# A nanobody against a DUF4254 protein from Nocardia

Our target was a DUF4254 domain-containing protein from Nocardia, with this sequence: MPRCRIADAGTGESKLPGKDLLLAAMRGMPHRSHPVLEAAAELAILHRCRAHSPGSPGDDEIDRQRAELVLAIDRFVLFVTPVPPGGAPLHTETIGTIVDRLAWHCTDAHITHADDEHAHGMAVLLLHKLADAYDELSEEVARGRRRLPSTFRP

Our starting binder was this nanobody: QVQLVESGGGLVQPGGSLRLSCAASGIEYPILSQGWYRQAPGKQRELVARSLRGGLLLYADSVKGRFTISRDNDKSTVYLQMNSLKPEDTAVYYCNILHNPTDEPILSRSWGQGTQVTVSS

Backbone model:
Amino acid sequence: MPRCRIADAGTGESKLPGKDLLLAAMRGMPHRSHPVLEAAAELAILHRCRAHSPGSPGDDEIDRQRAELVLAIDRFVLFVTPVPPGGAPLHTETIGTIVDRLAWHCTDAHITHADDEHAHGMAVLLLHKLADAYDELSEEVARGRRRLPSTFRP
Amino acid sequence: QVQLVESGGGLVQPGGSLRLSCAASGIEYPILSQGWYRQAPGKQRELVARSLRGGLLLYADSVKGRFTISRDNDKSTVYLQMNSLKPEDTAVYYCNILHNPTDEPILSRSWGQGTQVTVSS
Repeated sequence: MPRCRIADAGTGESKLPGKDLLLAAMRGMPHRSHPVLEAAAELAILHRCRAHSPGSPGDDEIDRQRAELVLAIDRFVLFVTPVPPGGAPLHTETIGTIVDRLAWHCTDAHITHADDEHAHGMAVLLLHKLADAYDELSEEVARGRRRLPSTFRP
Repeated sequence: QVQLVESGGGLVQPGGSLRLSCAASGIEYPILSQGWYRQAPGKQRELVARSLRGGLLLYADSVKGRFTISRDNDKSTVYLQMNSLKPEDTAVYYCNILHNPTDEPILSRSWGQGTQVTVSS
């Protein structure tokens, strides 16, 4: 996809992308170059691979690649967000984990339940509730008001 | 800088075949996945085919059984073999790769300029 040169004018935004850009990237729509958006798009592809062949031998490889992308997101978040004070509230999962869950819900809504109007509607509602929660958490993290769990790897 | 050059597009009759090529240069770090997207006039871009590490493949439902993605690692080239072409396959086809530079935490996706495929009588 050619990069949209006008979309880059939003460089004054938070260093973490908002939910609308994440969801668009997960659907394969044009997006500005951003490590979290690139990882989110790839996570969505991996979830589609699993949805097409559940329980196959490829599931272990899918899980490995998802874990690598989650880690890449979390390292980026660490680089670009302030260190929160030690007394700041601790959240139970990392940004990368939440993005991975969003990618799963995107696949669930738009691939798995695409042809069942009721199930699709319910899946879309759940997707958007999680997306709202992501926006709230990412805002707190970007301002140094929320601590995230450690993601150390050897 | 990674550069991607697509070739092999053109005009073809329904039922015909084309083979798209995407040659990559300037790759400095590992490729995580690569593949093809397309965009028809008035439509959103959509995934056509993707090749990921570990032999994982993904095809859009609209092209399964007709299109085959493959690659030649020695030539840093990914291919899309398109058989049994239909008018609804008319689109600009874009190649892209996702690569992970040695400088964490940067993921980068590179896109080609696109090649036109037109399927008409």

Residues were numbered sequentially along each chain, not by an antibody scheme. All structures and outcomes here were computed, and none was measured.

The site was mostly helical. It offered acidic side chains, including Glu38, Glu42 and Glu68, alongside nonpolar ones such as Ile45, Leu46 and Phe79. The nanobody laid CDR2 over the target's Ile45 and its neighbours, while CDR3 reached from Glu38 to Phe79 and CDR1 supplied a hydrogen bond to Glu42. Each design made one substitution in the best sequence so far, which I'll call the parent sequence.

## The CDR2 and CDR3 loops

We began with R53Y. In CDR2, Arg53 formed a salt bridge with the target's Glu68 and lay against Gln65, with a backbone hydrogen bond there too. The R53Y variant was dropped, as it was predicted to bind far worse. The nanobody could no longer be placed reliably on the target. Tyrosine carries no positive charge, so losing the pairing with Glu68 was a plausible cause.

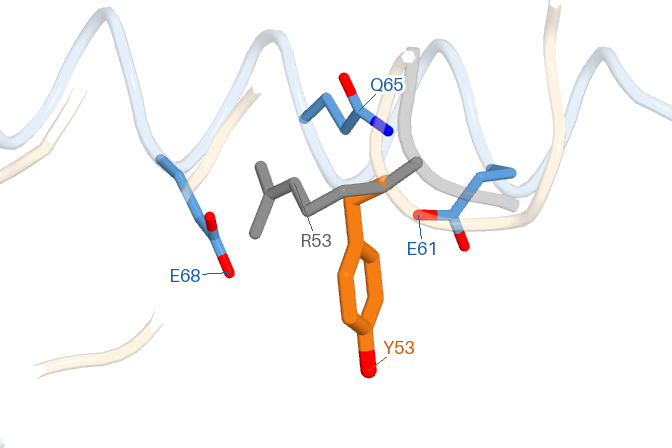
R53Y is shown with the old side chain in gray, the new one in orange, and the target's Glu61, Gln65 and Glu68 in blue. Dashes in these pictures mark polar contacts in a single prediction; the text goes by what most predictions agree on, which may be fewer bonds.

Next came L107E, at a CDR3 leucine that rested on the target's Ala39. With L107E, predicted affinity fell sharply, and the parent sequence stayed. No trustworthy bound structure emerged. The substitution probably put a negative charge on a nonpolar spot, uncomfortably near the target's Glu38.

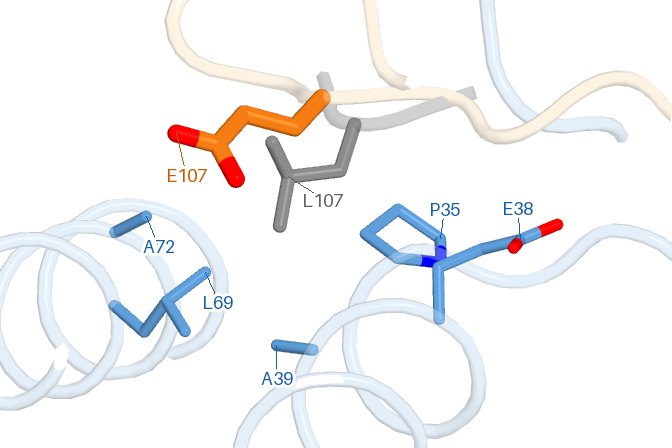
L107E is shown with the target's Pro35, Glu38, Ala39, Leu69 and Ala72.

Y59R replaced a CDR2 tyrosine that only grazed the target's His52. After Y59R, computed affinity roughly held, and the tyrosine was retained. The arginine found no lasting partner, suggesting that this position contributed little with either side chain.

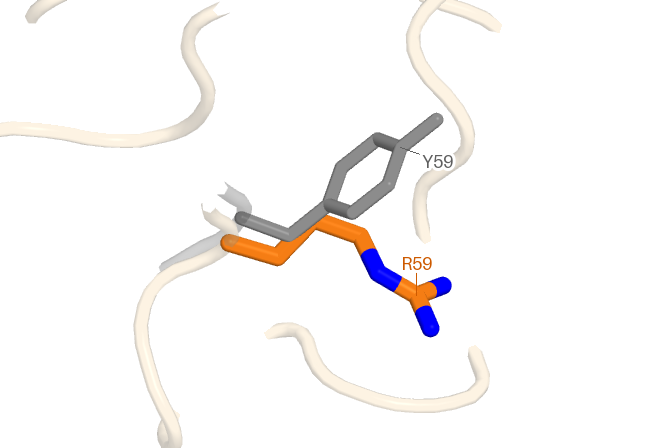
Y59R is shown with no target residue near enough to draw.

S108F changed a CDR3 serine that had no consistent contact with the target. With S108F in place, the target was predicted to be engaged better than by the parent sequence, so the substitution was carried forward. Phe108 just brushed the target's Ser33. The ring may have covered some surface or steadied the loop, but so light a contact did not really explain the gain.

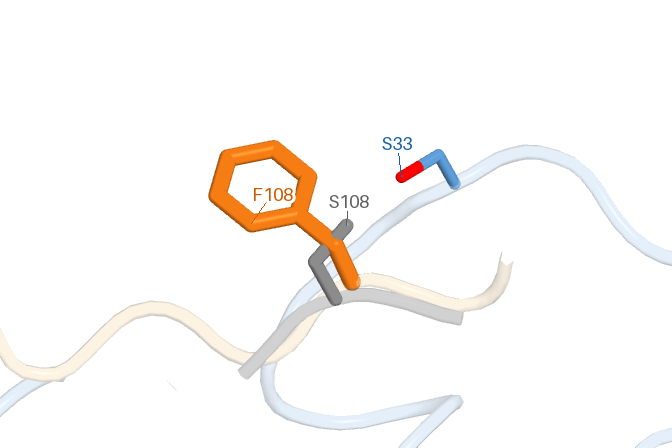
S108F is shown beside the target's Ser33.

## Around the helix bearing Glu42 and Ile45

L58M altered a CDR2 leucine seated against the target's Ile45, Arg48 and Cys49. The L58M variant was a weaker binder in the prediction and was set aside. Met58 kept those contacts and also reached His52, so the contacts alone did not account for the loss. Perhaps the more flexible methionine cost more to hold in place.

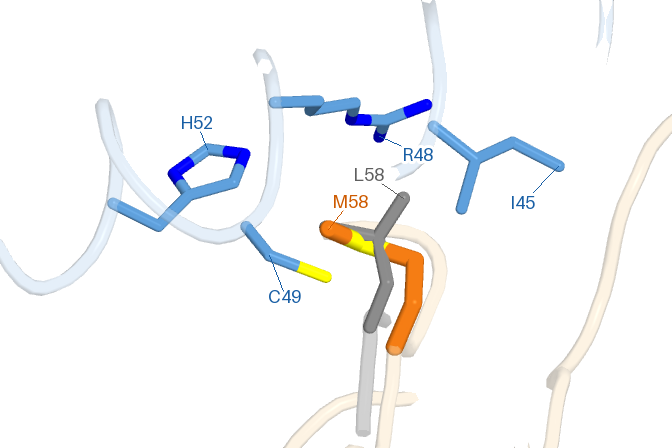
L58M is shown with the target's Ile45, Arg48, Cys49 and His52.

L98M made the same exchange in CDR3, where Leu98 leaned on the target's Glu42. With L98M, the modelled affinity dropped steeply, and leucine stayed. The complex was too uncertain for its contacts to be read. My inference is that this position depended on leucine's particular shape, since methionine is nonpolar too.

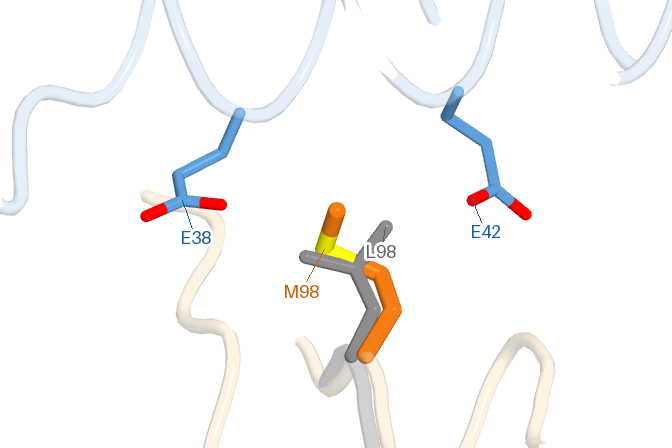
L98M is shown near the target's Glu38 and Glu42.

L58Y returned to the binder's Leu58, still lying on the target's Ile45, Arg48 and Cys49. As a result of L58Y, predicted affinity increased, and this design became the parent sequence. Tyr58 covered the same residues plus His52. Elsewhere, the framework's Gln44 and Leu47 met the target's Pro30 and Ile45, respectively, and the binder's Asn100 gained a hydrogen bond to Glu68. Methionine had reached His52 as well, so the benefit more likely came from a broad, rigid ring and the way it seated the nanobody.

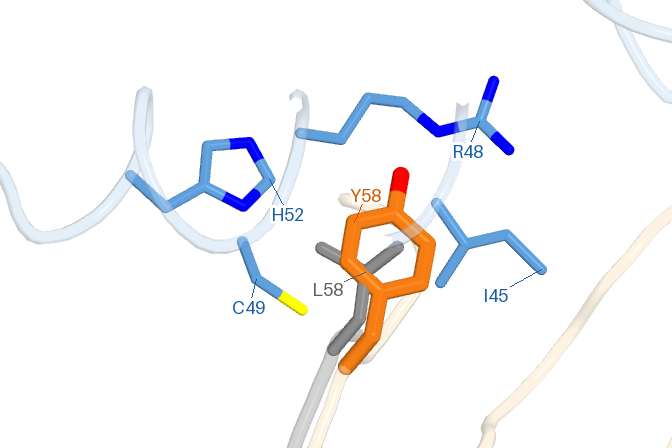
L58Y is shown against the target's Ile45, Arg48, Cys49 and His52.

S110D put an acid in place of a CDR3 serine with no regular partner on the target. With S110D in place, modelled binding was about as good as that of the parent sequence, which was retained. Asp110 did form a salt bridge with the target's Arg3. An ion pair at the edge of an interface competes with water, which may be why it brought no clear benefit.

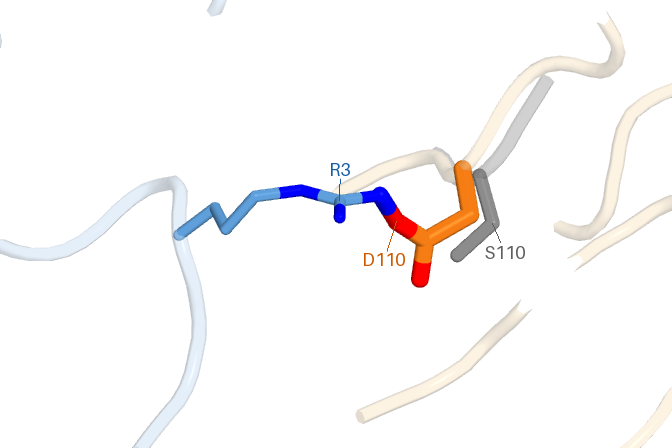
S110D is shown with the target's Arg3.

Y58E replaced the binder's tyrosine that spanned the target's Ile45, Arg48, Cys49 and His52. The Y58E variant was discarded, with far poorer predicted binding. Glu58 still touched Ile45 and made a salt bridge with Arg48, but gave up Cys49 and His52. The binder's Leu47 also left Ile45, and its Asn100 lost the bond to Glu68. Apparently a charge pair could not make up for broad packing on this patch.

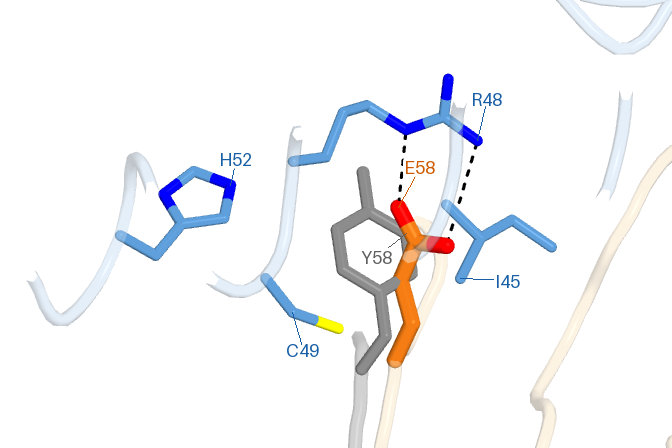
Y58E is shown among the target's Ile45, Arg48, Cys49 and His52.

L98I swapped the CDR3 leucine beside the target's Glu42 for its isomer. With L98I, the binder's computed affinity fell a long way, and the substitution was left behind. There was no dependable bound arrangement to inspect. Isoleucine has leucine's size but branches nearer the backbone, so this result, together with the methionine one, pointed to a strict requirement for shape.

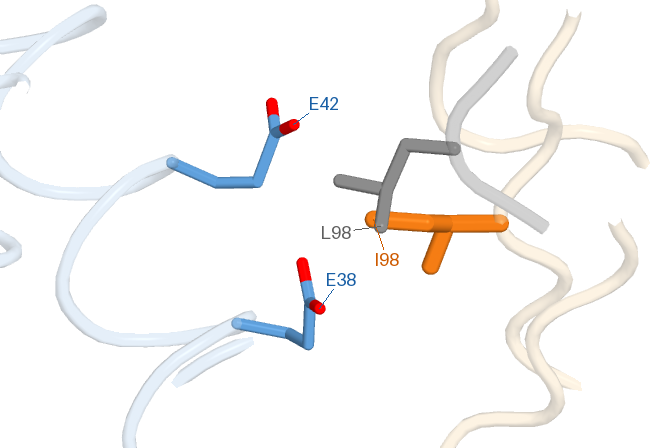
L98I is shown beside the target's Glu38 and Glu42.

R109G removed a CDR3 side chain that lay along the target's Glu38 and formed salt bridges with Glu38 and Glu42. Following R109G, expected affinity was about unchanged, and the parent sequence kept its arginine. Gly109 made a backbone hydrogen bond to Glu38, against which the binder's Leu98 now also rested. The binder's Gln44 lost Pro30, and its Asn100 lost the bond to Glu68. Either the new contacts compensated, or those salt bridges were worth less than they looked.

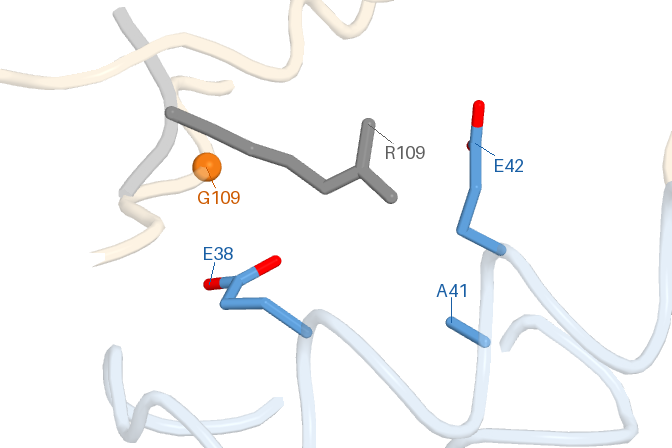
R109G is shown with the target's Glu38, Ala41 and Glu42.

F108Q exchanged the binder's Phe108, which by then skimmed the target's Arg3, Ser33 and Glu38. With F108Q in place, the target was predicted to be held less well than by the parent sequence, so phenylalanine remained. Gln108 made no persistent contact, and the hydrogen bond from the binder's Asn100 to Glu68 disappeared. Serine and glutamine had both trailed phenylalanine, suggesting that nonpolar bulk helped here even with little direct contact.

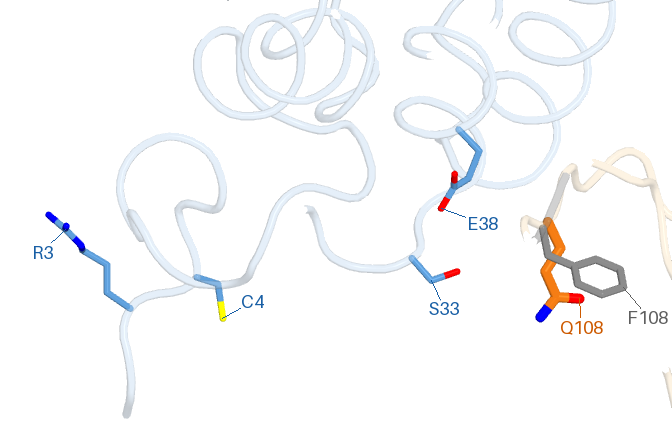
F108Q is shown with the target's Arg3, Cys4, Ser33 and Glu38.

## The helix from Gly58 to Phe79 and its neighbour

L56N changed a CDR2 leucine that nestled against the target's Glu61 and Ile62. The L56N variant was predicted to bind worse and was dropped. Asn56 touched Gly58 and Ile62 and hydrogen-bonded to the Gly58 backbone, while the binder's Arg53 gained a salt bridge with Glu61. These polar contacts probably did not repay the loss of leucine's nonpolar cover over Ile62.

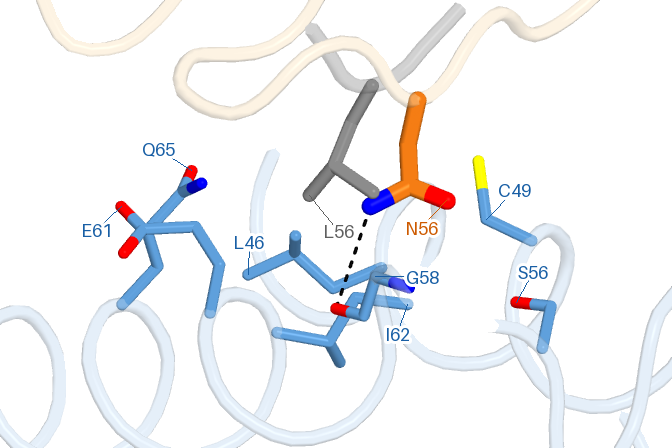
L56N is shown with nearby target residues, including Gly58, Glu61, Ile62 and Gln65.

N100F replaced the CDR3 asparagine that hydrogen-bonded to the target's Glu68. With N100F, predicted affinity rose, giving us a new parent sequence. Phe100 settled on the target's Ala72, and the binder's Leu52, Glu104 and Ile106 gained contacts with Glu42, Phe79 and Phe76, respectively. In exchange, its Tyr58 lost His52 and its Arg109 lost the bridge to Glu42. Alanine leaves room on a helix surface, and the ring likely filled that room and helped CDR3 lie against the nearby phenylalanines.

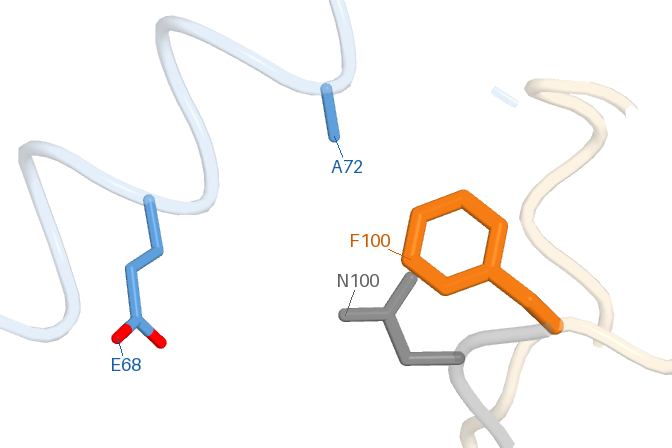
N100F is shown with the target's Glu68 and Ala72.

S33N enlarged the binder's own Ser33, the CDR1 residue that hydrogen-bonded to the target's Glu42. As a result of S33N, modelled affinity decreased, and serine was kept. Asn33 preserved the bond, and the binder's Arg109 regained its bridge to Glu42. However, the binder's Leu47 and Leu52 both came off Ile45, and Leu52 also left Glu42. The larger side chain may have nudged the neighbouring surfaces apart.

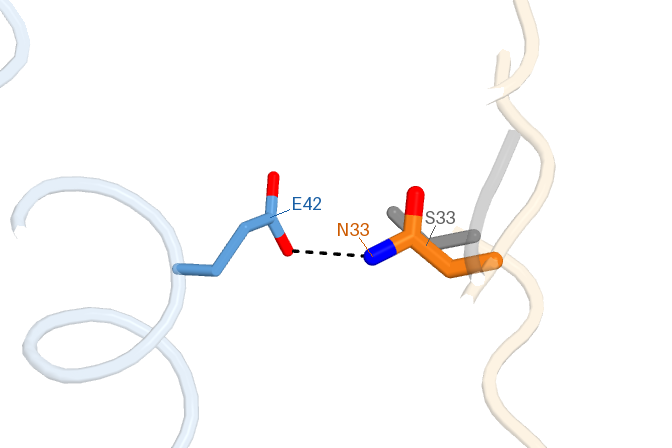
S33N is shown beside the target's Glu42.

I106A trimmed a CDR3 isoleucine that sat against the target's Phe76 and Phe79. With I106A in place, computed binding was weaker than for the parent sequence, which stood. Ala106 made only glancing contact with the target's Pro35. The binder's Glu104 lost Phe79, and its Leu107 lost Pro35 and Glu38. Isoleucine's bulk seemed to have anchored this whole stretch of the loop.

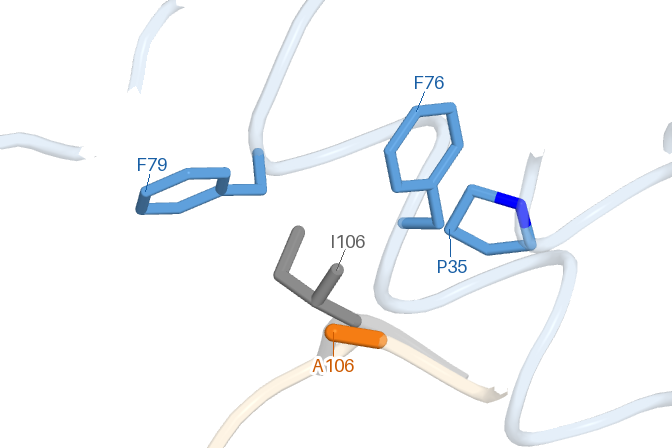
I106A is shown with the target's Pro35, Phe76 and Phe79.

L52N altered the CDR2 leucine that pressed on the target's Glu42, Ile45 and Leu46. The L52N variant had lower predicted affinity and was not kept. Asn52 hydrogen-bonded to the target's Gln65 instead, and the framework's Gln44 picked up Met29. As at position 56, a hydrogen bond appeared to be a poor trade for nonpolar packing.

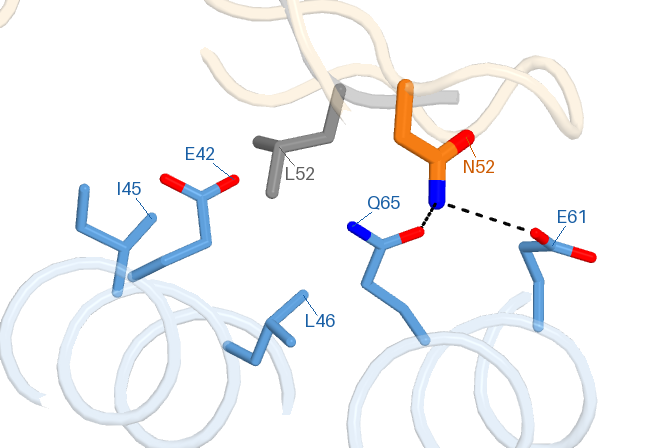
L52N is shown with the target's Glu42, Ile45, Leu46, Glu61 and Gln65.

## The interface as a whole

The best design carried L58Y, N100F and S108F. Its interface was modelled with confidence, and it was predicted to bind far better than the starting nanobody.

This was its sequence: QVQLVESGGGLVQPGGSLRLSCAASGIEYPILSQGWYRQAPGKQRELVARSLRGGLLYYADSVKGRFTISRDNDKSTVYLQMNSLKPEDTAVYYCNILHFPTDEPILFRSWGQGTQVTVSS

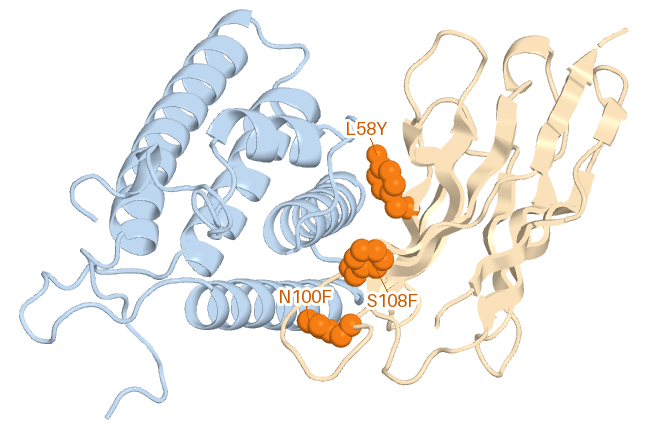
The whole final complex is shown with the target in pale blue, the binder in pale orange, and the side chains that differ from the start as orange spheres.

So what did this target want? Despite its many acids, the predictions favored well-fitted nonpolar and aromatic side chains. In CDR2, that meant Leu52 on the target's Ile45 and Leu46, Leu56 on Ile62, and Tyr58 across Ile45, Arg48 and Cys49. In CDR3, it meant leucine specifically at 98, Phe100 over the target's Ala72, Ile106 against Phe76 and Phe79, and Leu107 on Ala39. Phenylalanine was also preferred at 108, for less evident reasons.

Among the binder's polar residues, the predictions favored a small hydrogen-bonding serine at 33, facing the target's Glu42, and a positive arginine at 53, facing Glu68. Binder positions 59, 109 and 110 each tolerated the one substitution tried.

The predictions argued against acids at binder positions 58 and 107, methionine at 58, reshaping the leucine at 98, and shrinking the side chain at 106. Above all, they favored keeping nonpolar packing over trading it for a new hydrogen bond or salt bridge.